# Supplementary Note: Sequential Edits to a Minibinder Against a Haloacid Dehalogenase from *Collinsella*

Target, a haloacid dehalogenase from *Collinsella* (possibly one domain of it): MLELSKCPVVLFDFDGTVVNTGPAVLRVARQTLHEAGFDDAEIPDLTPIIGPPIEQGFIITMGVDRPQADRLVERYREIFNETVRPGDYPPLPGMVELLEDLKASGRRLAVATSRLETSCNTMLRGIGLDVFEVVCGRVHGVRETKADSIRGALAGLGASPAEAVMVGDRHNDVDGAHEVGLPCVGLYSGAASPGEHERAGAECVCHSVQELRGVLLA

Starting binder, a 63-residue minibinder: GDEEIRAEIERLKELREMTEEELEEAIAKVGSEDDIERLLPVDMIYENLDNINYYIDRLEAML

A model of the two together, with the target as the first chain:
Amino acid sequence: MLELSKCPVVLFDFDGTVVNTGPAVLRVARQTLHEAGFDDAEIPDLTPIIGPPIEQGFIITMGVDRPQADRLVERYREIFNETVRPGDYPPLPGMVELLEDLKASGRRLAVATSRLETSCNTMLRGIGLDVFEVVCGRVHGVRETKADSIRGALAGLGASPAEAVMVGDRHNDVDGAHEVGLPCVGLYSGAASPGEHERAGAECVCHSVQELRGVLLA
Amino acid sequence: GDEEIRAEIERLKELREMTEEELEEAIAKVGSEDDIERLLPVDMIYENLDNINYYIDRLEAML
């Protein structure tokens, strides 16, 4: 295995890796609960809502039954549709700096995401982040899986899997990287359950962007 | 026990079917490839499907 600090190509997932999607989930969930009549004293820490299916998230955090969780989710989706915009997904703290430093070190960077490619491009423009040589995401009829996006990113760079490492925050990043034949660094950024990356067989696990920096720029 | 795990798998499979229907409805509302306001909800539903599938896989591995 090539040392991860020596891989000339680094592929990044987008959601939960470059940008933090958690704040939008928490804001919309809190608004949903307020509209349902819960006040702030009745709402516990909602962080556990991030990662599981949103229906189970309401049950885990609020202890509501399934019918009430389903009604909350219906309203949650409406509020999401009405209020969430690309600007609600800030970069992970320290990630922009890491990406800039990786590029300055001579590394070639790409995005390989399961997010719709067009929405990912719009969000990157909004951030003003210009470090990725290639952006590959979901494209109907062309790229439907994480592995498809990874293959697309490598092809766009003219690179082989042997030159590359994937960085992602969920099991499907590990699975997709392994399907294509490259290692994956699993980042615990809030959505993955305990042990998720290890069970998927990630070659390295990080619990922060600072640890990720230590792995990639050692 | 195993009976409770199997019951939860079936509930999650039902949830997955409902979520797939919601995905189809959301995709149908997208007017163009750069309609970000309608693309973001599609992304959110795809993410929920990935989470549902992961939980099903975790539970099946326990049997």

All structures and binding outcomes described here were computed by models; none was measured in an experiment.

## 1. I45L/Y46H

Mutant I45L/Y46H: this pair of edits in the binder was predicted to weaken binding to the target by a wide margin. Both positions are on the binder's second helix. In the starting design, I45 made only slight contact with target R77, while Y46 packed against target R138. The model found no reliable placement for the mutant. Histidine's smaller ring may have covered R138 less well, though I45L was not tested separately. The starting design remained the current lead.

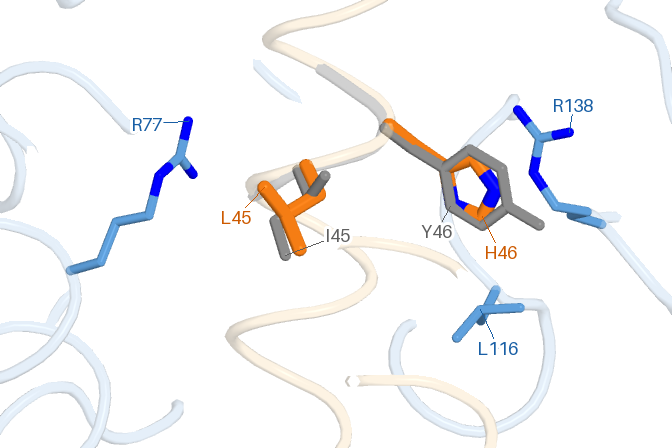
Close-up of Y46H and I45L, with the old side chains in gray, the new ones in orange and target residues R77, L116 and R138 in blue; the mutant is laid onto the earlier design's pose. The close-ups each come from a single predicted structure, whose polar contacts are dashed; only those that persist from model to model count as bonds in the text.

## 2. R11K/I36L

Under R11K/I36L, the interface with the target was predicted to become weaker. On helix 1, R11 sat near target R66, a clash of like charges that lysine kept, with only slight contact. On helix 2, I36 had packed against target P86, S119 and T122; L36 kept only P86. The different shape of leucine may have cost those two contacts. The lead was unchanged.

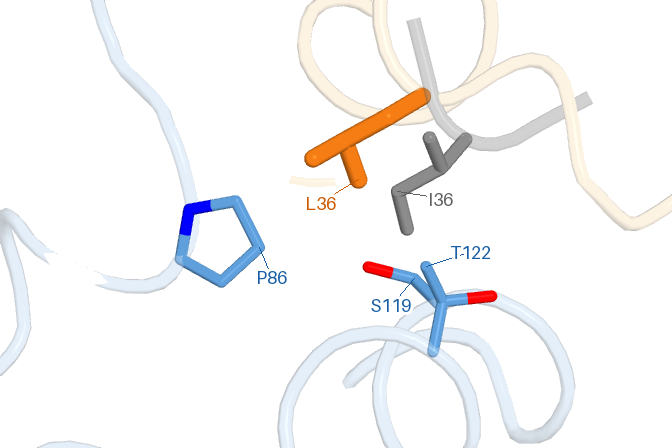
Close-up of I36L with target residues P86, S119 and T122.

## 3. N48Y/Y54K

Relative to the current lead, N48Y/Y54K was predicted to weaken the association with the target severely. Both edits fell on helix 2. The N48 side chain had hydrogen-bonded to the backbone of target I54 and to E55; Y54 had packed on target H171 and E196 and hydrogen-bonded to R199. No dependable pose came back for the mutant. A likely factor was lysine's positive charge near R199, but the bulkier Y48 could equally be to blame. Neither edit was kept.

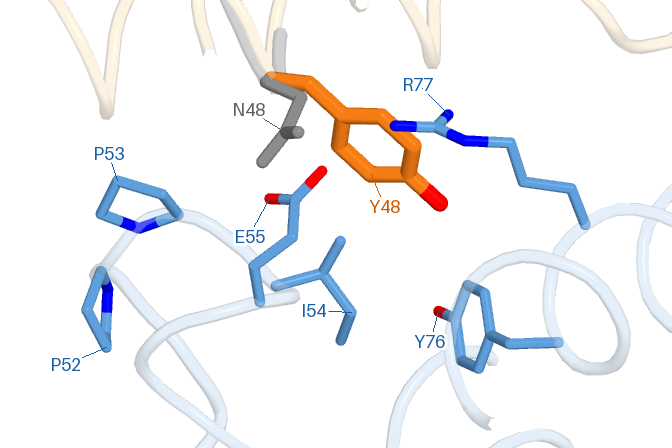
Close-up of N48Y, laid onto the earlier design's pose, with target residues P52, P53, I54, E55, Y76 and R77.

## 4. L15V/I52F

What happened to binding with L15V/I52F was that it went down, and steeply, in the prediction. L15, on helix 1, had packed against target E55; I52, on helix 2, against target P53. The model could not place the mutant with confidence. One side chain became smaller and the other larger, so a poorer fit is a reasonable inference, but the pair does not show which change mattered. The starting design still led.

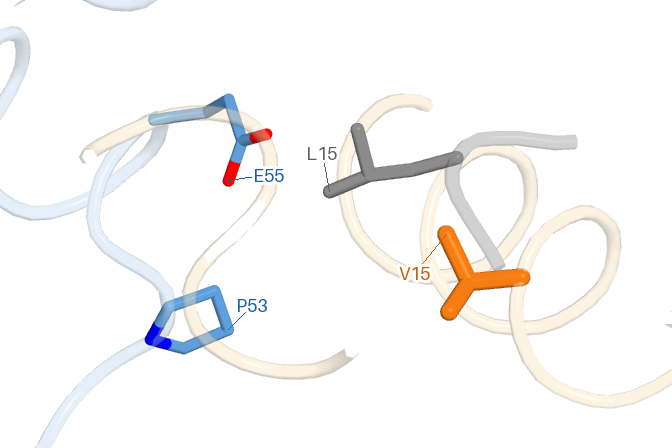
Close-up of L15V, laid onto the earlier design's pose, with target residues P53 and E55.

## 5. N48Q/Y55F

Annotation for the binder: N48Q/Y55F made it bind the target far worse, as modelled. In the lead, N48 hydrogen-bonded to E55 and the backbone of I54 on the target, and Y55 packed on target P52 and P53. In the mutant, Q48 instead lay against target G141, and F55 against V139, V142 and R143, so the helix met a different part of the target. Glutamine keeps the amide but is longer, which may have spoiled the original hydrogen bonds. The lead stood.

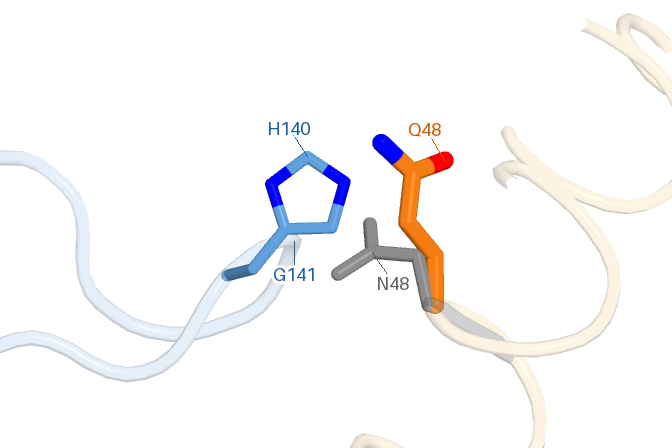
Close-up of N48Q with target residues H140 and G141, the old binder laid onto the new pose.

## 6. E33Q/Y55F

Following E33Q/Y55F, the target was predicted to be bound far worse than by the current lead. E33, in the loop between the helices, had packed on target T118, and Y55 on target P52 and P53. Here the model offered no credible pose. Phenylalanine keeps the aromatic ring and loses only the hydroxyl, for which no hydrogen bond to the target was listed, so the contacts do not explain the size of the drop. The lead stayed as it was.

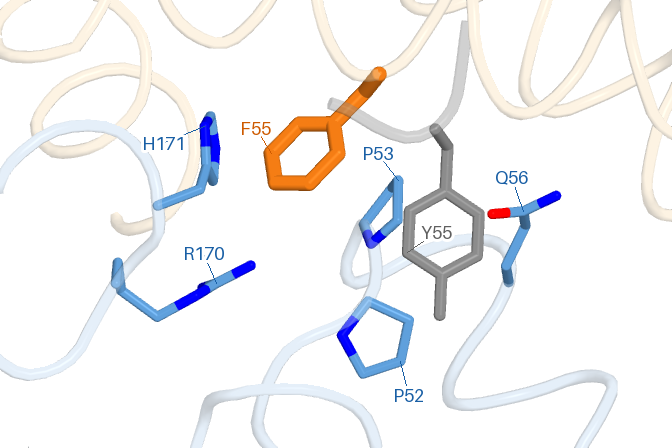
Close-up of Y55F, laid onto the earlier design's pose, with target residues P52, P53, Q56, R170 and H171.

## 7. E37I/P41Y

Mutant E37I/P41Y: this pair of edits in the binder was predicted to strengthen binding to the target. Both lie on helix 2. E37 had packed on target R85, and I37 packed on R85 and N81. P41 had packed on target N81, and Y41 reached R77 as well. A hydrogen bond from E8 to target Q56 was lost. The larger, aromatic Y41 probably gave more contact surface, although the two edits were not separated. Both were carried forward into a new lead.

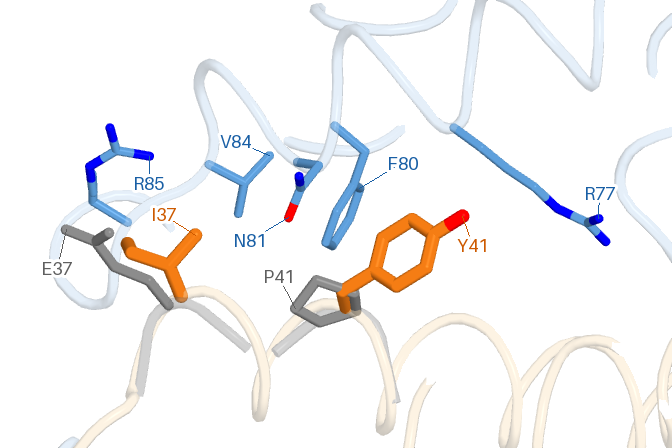
Close-up of P41Y and E37I with target residues R77, F80, N81, V84 and R85.

## 8. T19V/L39A

Under T19V/L39A, the interface with the target was predicted to become neither stronger nor weaker. On helix 1, T19 had touched target R77 lightly, and V19 touched E55 just as lightly. On helix 2, L39 had packed on target L116, whereas the much smaller A39 only grazed L116, T118 and S119. Y46 also lost its packing on L116, and D50 its salt bridge with R138, while N48 gained packing on I54. That gain may have offset some of the losses, but the contacts do not fully account for the tie. The lead was retained.

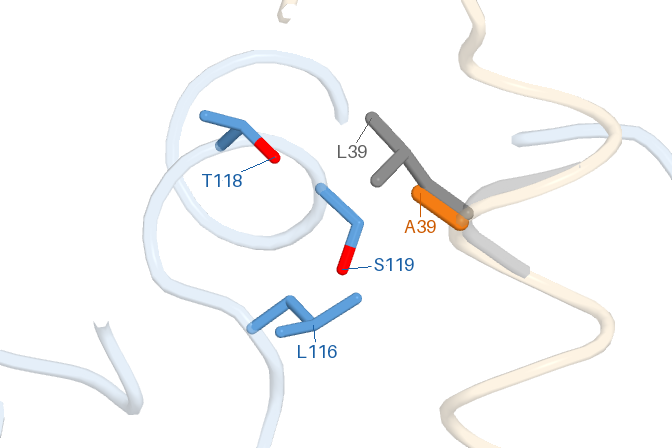
Close-up of L39A with target residues L116, T118 and S119.

## 9. T19D/I27V

Relative to the current lead, T19D/I27V was predicted to weaken the association with the target drastically. Both positions are on helix 1. T19 only brushed target R77, and I27 packed on target H140. The mutant had no trustworthy pose. An acid near R77 should suit it by charge, and valine is only slightly smaller than isoleucine, so the contacts leave this result unexplained. Neither edit was adopted.

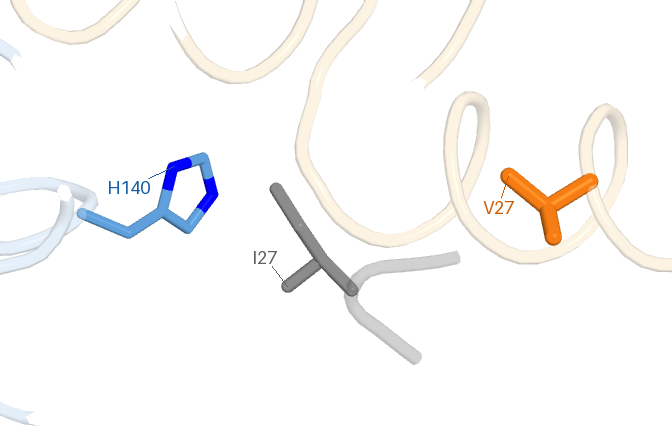
Close-up of I27V, laid onto the earlier design's pose, with target residue H140.

## 10. L40V/D50I

What happened to binding with L40V/D50I was that it went down sharply in the prediction. On helix 2, L40 had packed on target V84, R85 and P86, and D50 had formed a salt bridge with target R138. The model did not settle on a pose. Isoleucine cannot form that salt bridge, but T19V/L39A had lost it without a predicted penalty, so the shorter V40 may have mattered too. The E37I/P41Y design kept the lead.

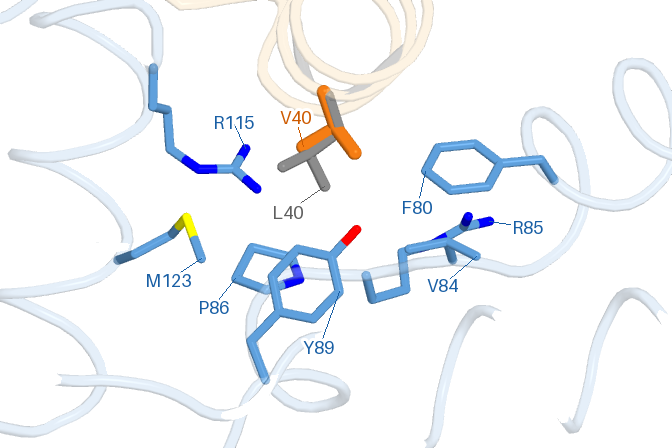
Close-up of L40V, laid onto the earlier design's pose, with target residues F80, V84, R85, P86, Y89, R115 and M123.

## 11. I36L/V42K

Annotation for the binder: I36L/V42K made it bind the target much worse, according to the model. I36 had packed on target P86, S119 and T122, and V42 on target L116, both from helix 2. No convincing pose was found. I36L had kept a confident pose when paired with R11K, so V42K, which sets a charge against greasy L116, is the likelier cause of the larger fall; the two tests began from different leads, however. Nothing was carried over.

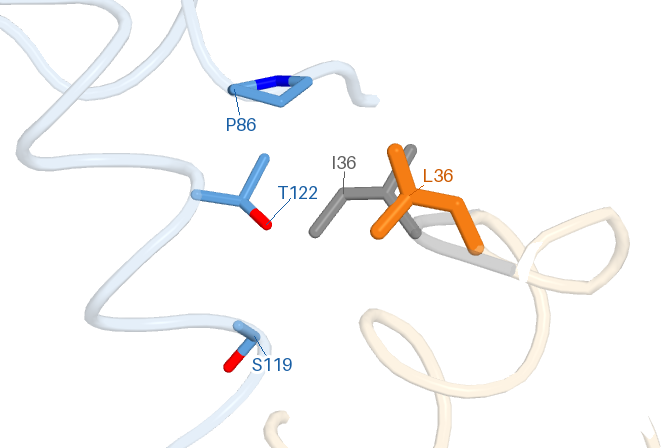
Close-up of I36L, laid onto the earlier design's pose, with target residues P86, S119 and T122.

## 12. E8A/M44V

Following E8A/M44V, the target was predicted to be bound worse than by the current lead. E8, on helix 1, had made slight contact with target Q56, and A8 made no lasting contact at all. M44, on helix 2, had packed on target R77 and F80; V44 held only F80. R11 also lost its packing on R66, and L40 its packing on V84. Valine's shorter side chain may explain the lost R77 contact. The lead did not change.

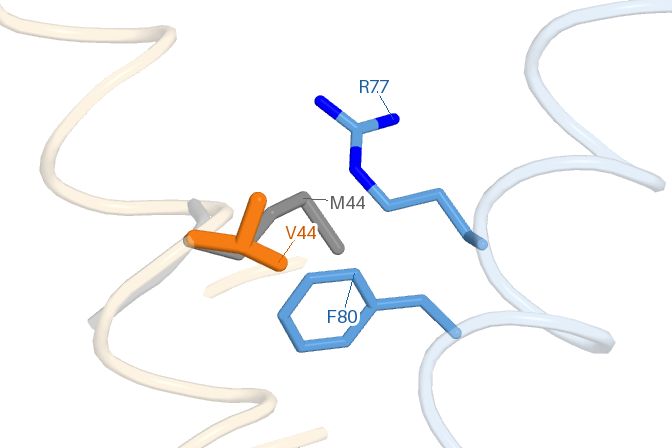
Close-up of M44V with target residues R77 and F80.

## 13. Y46M/Y54W

Mutant Y46M/Y54W: this pair of edits in the binder was predicted to weaken binding to the target greatly. On helix 2 of the lead, Y46 packed on target L116 and R138 and hydrogen-bonded to H140, while Y54 packed on target H171 and E196. The mutant's placement was unreliable. Methionine cannot replace the tyrosine's hydrogen bond to H140, which may have contributed, but Y54W cannot be ruled out. Both tyrosines stayed.

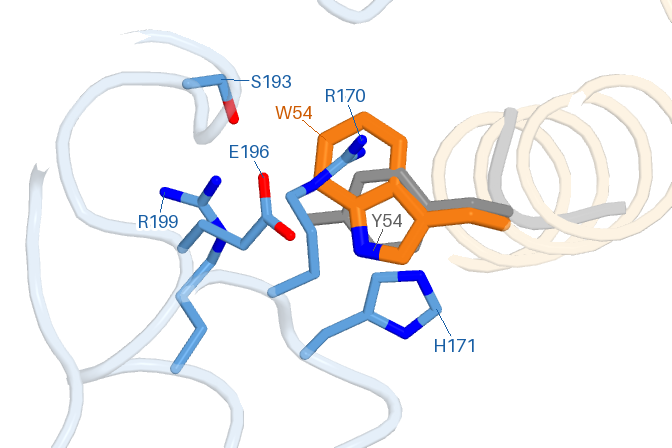
Close-up of Y54W, laid onto the earlier design's pose, with target residues R170, H171, S193, E196 and R199.

## 14. E24M/I52M

Under E24M/I52M, the interface with the target was predicted to become far weaker. E24, on helix 1, had little contact with target H140, and I52, on helix 2, packed on target P53. Again the model gave no pose to rely on. Both methionines are hydrophobic, and one replaced a charged residue, but contacts this modest do not explain so large a loss. The lead held.

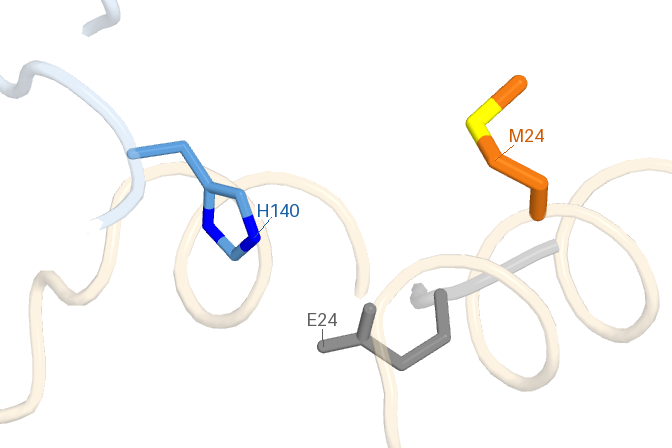
Close-up of E24M, laid onto the earlier design's pose, with target residue H140.

## 15. R11Y/I52L

Relative to the current lead, R11Y/I52L was predicted to strengthen the association with the target. On helix 1, R11 had packed on target R66 despite their like charges; Y11 still packed there and added a hydrogen bond to target D70. On helix 2, L52 packed on P53 as I52 had. E8 regained its hydrogen bond to Q56, L12 packed on Q56 and I45 on R77, while Y46 lost L116. Removing the charge repulsion at R66 is a plausible reason for the gain. Both edits joined E37I/P41Y in the new lead.

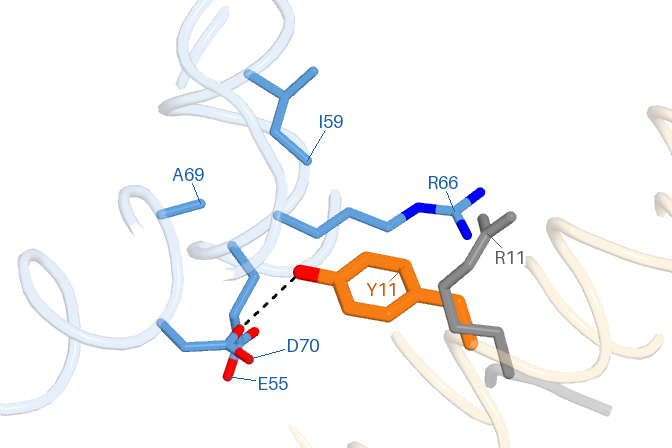
Close-up of R11Y with target residues E55, I59, R66, A69 and D70.

## 16. A7E/L52I

What happened to binding with A7E/L52I was that it stayed put in the prediction. A7, on helix 1, had only slight contact with target R66, and so did E7. Returning position 52 to isoleucine preserved the packing on target P53. An acid near R66 might have been expected to help, but no salt bridge appeared. The lead kept A7 and L52.

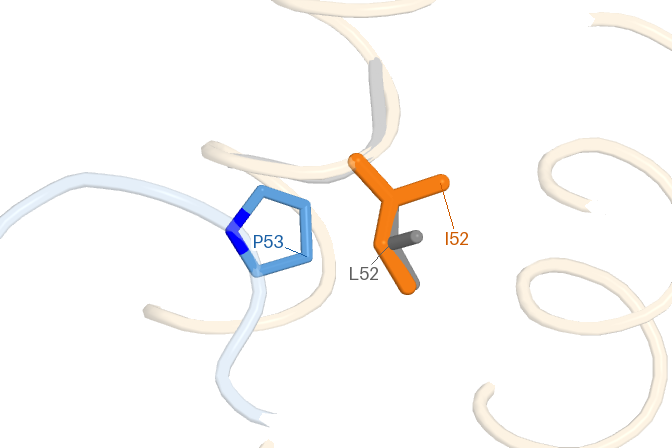
Close-up of L52I with target residue P53.

## 17. E21A/L52I

Annotation for the binder: E21A/L52I made it bind the target no differently, as computed. E21, on helix 1, had no lasting contact with the target, and neither did A21. I52 again packed on P53 as L52 had. With L52I neutral in two pairings, the earlier gain from R11Y/I52L probably owed more to R11Y. The lead was not replaced.

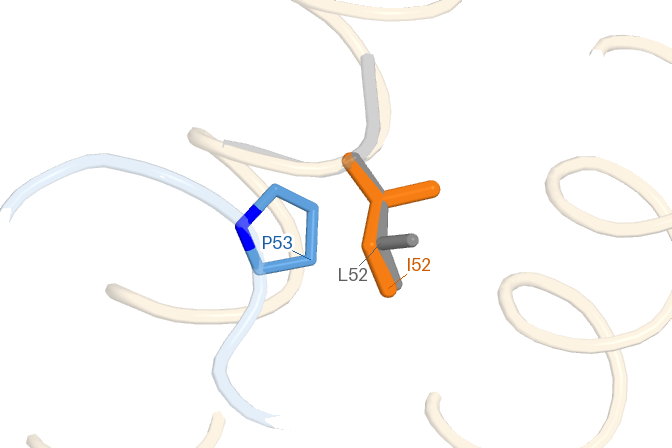
Close-up of L52I with target residue P53.

## 18. E8N/E22V

Following E8N/E22V, the target was predicted to be bound as well as by the current lead. E8, on helix 1, had hydrogen-bonded to target Q56 and formed a salt bridge with R66; N8 kept only a hydrogen bond, to R66. E22 and V22 each touched target R77 lightly. Y46 regained its packing on L116, which may have made up for the lost salt bridge. Neither edit was taken up.

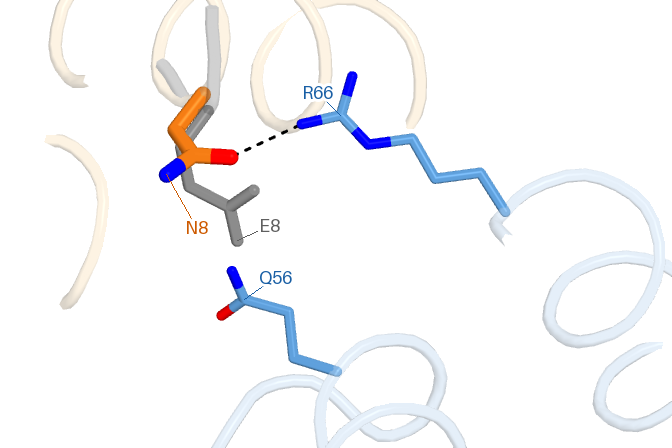
Close-up of E8N with target residues Q56 and R66.

## The final design

The best design overall was the R11Y/I52L mutant, which also carries E37I and P41Y. It was predicted to bind far better than the starting design, with a confident modelled interface.

Final binder: GDEEIRAEIEYLKELREMTEEELEEAIAKVGSEDDIIRLLYVDMIYENLDNLNYYIDRLEAML

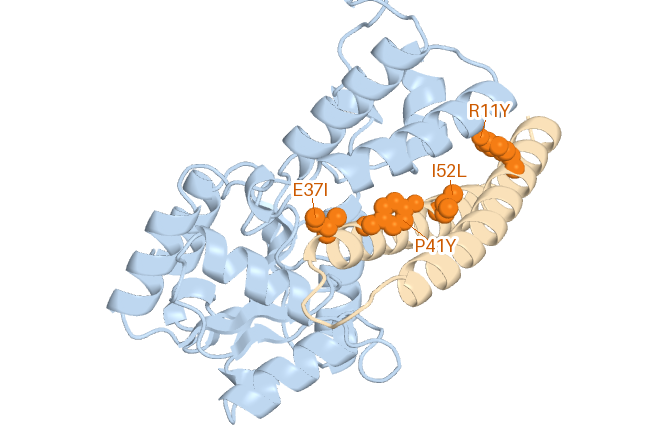
The whole final complex, with the target in pale blue, the binder in pale orange and the side chains that differ from the start shown as orange spheres.

## What this target wants from a binder

The predictions favor a second helix that carries most of the interface. N48 hydrogen-bonds to E55 and the I54 backbone, and both pairs that replaced it fell far behind, so a short amide looks best there. Tyrosines at 46, 54 and 55 seem worth keeping: every pair that changed one did much worse, though none was tested alone. D43, never edited, pairs with R115 and also hydrogen-bonds to S119 and the L116 backbone.

Around these, the target appears to want hydrophobic side chains: isoleucine at 36, leucine at 40, methionine at 44 and an uncharged residue at 42, facing L116. Position 52 accepts isoleucine or leucine against P53, while phenylalanine and methionine appeared only in failing pairs. Isoleucine at 37 and tyrosine at 41 came in together with a predicted gain, beside R85, N81 and R77.

On the first helix, tyrosine at 11 is favored over arginine or lysine, since R66 is already positive and D70 offers a hydrogen bond. Position 8 tolerated asparagine in place of glutamate, and positions 7, 21 and 22 also accepted change. Position 19 took valine, but aspartate there was part of a pair that failed.

What to avoid, on these predictions, is added positive charge near R66, R199 or L116, and resizing the side chains that meet I54, E55 and P86. Since nearly all of these edits were made in pairs, each lesson about a single position remains an inference.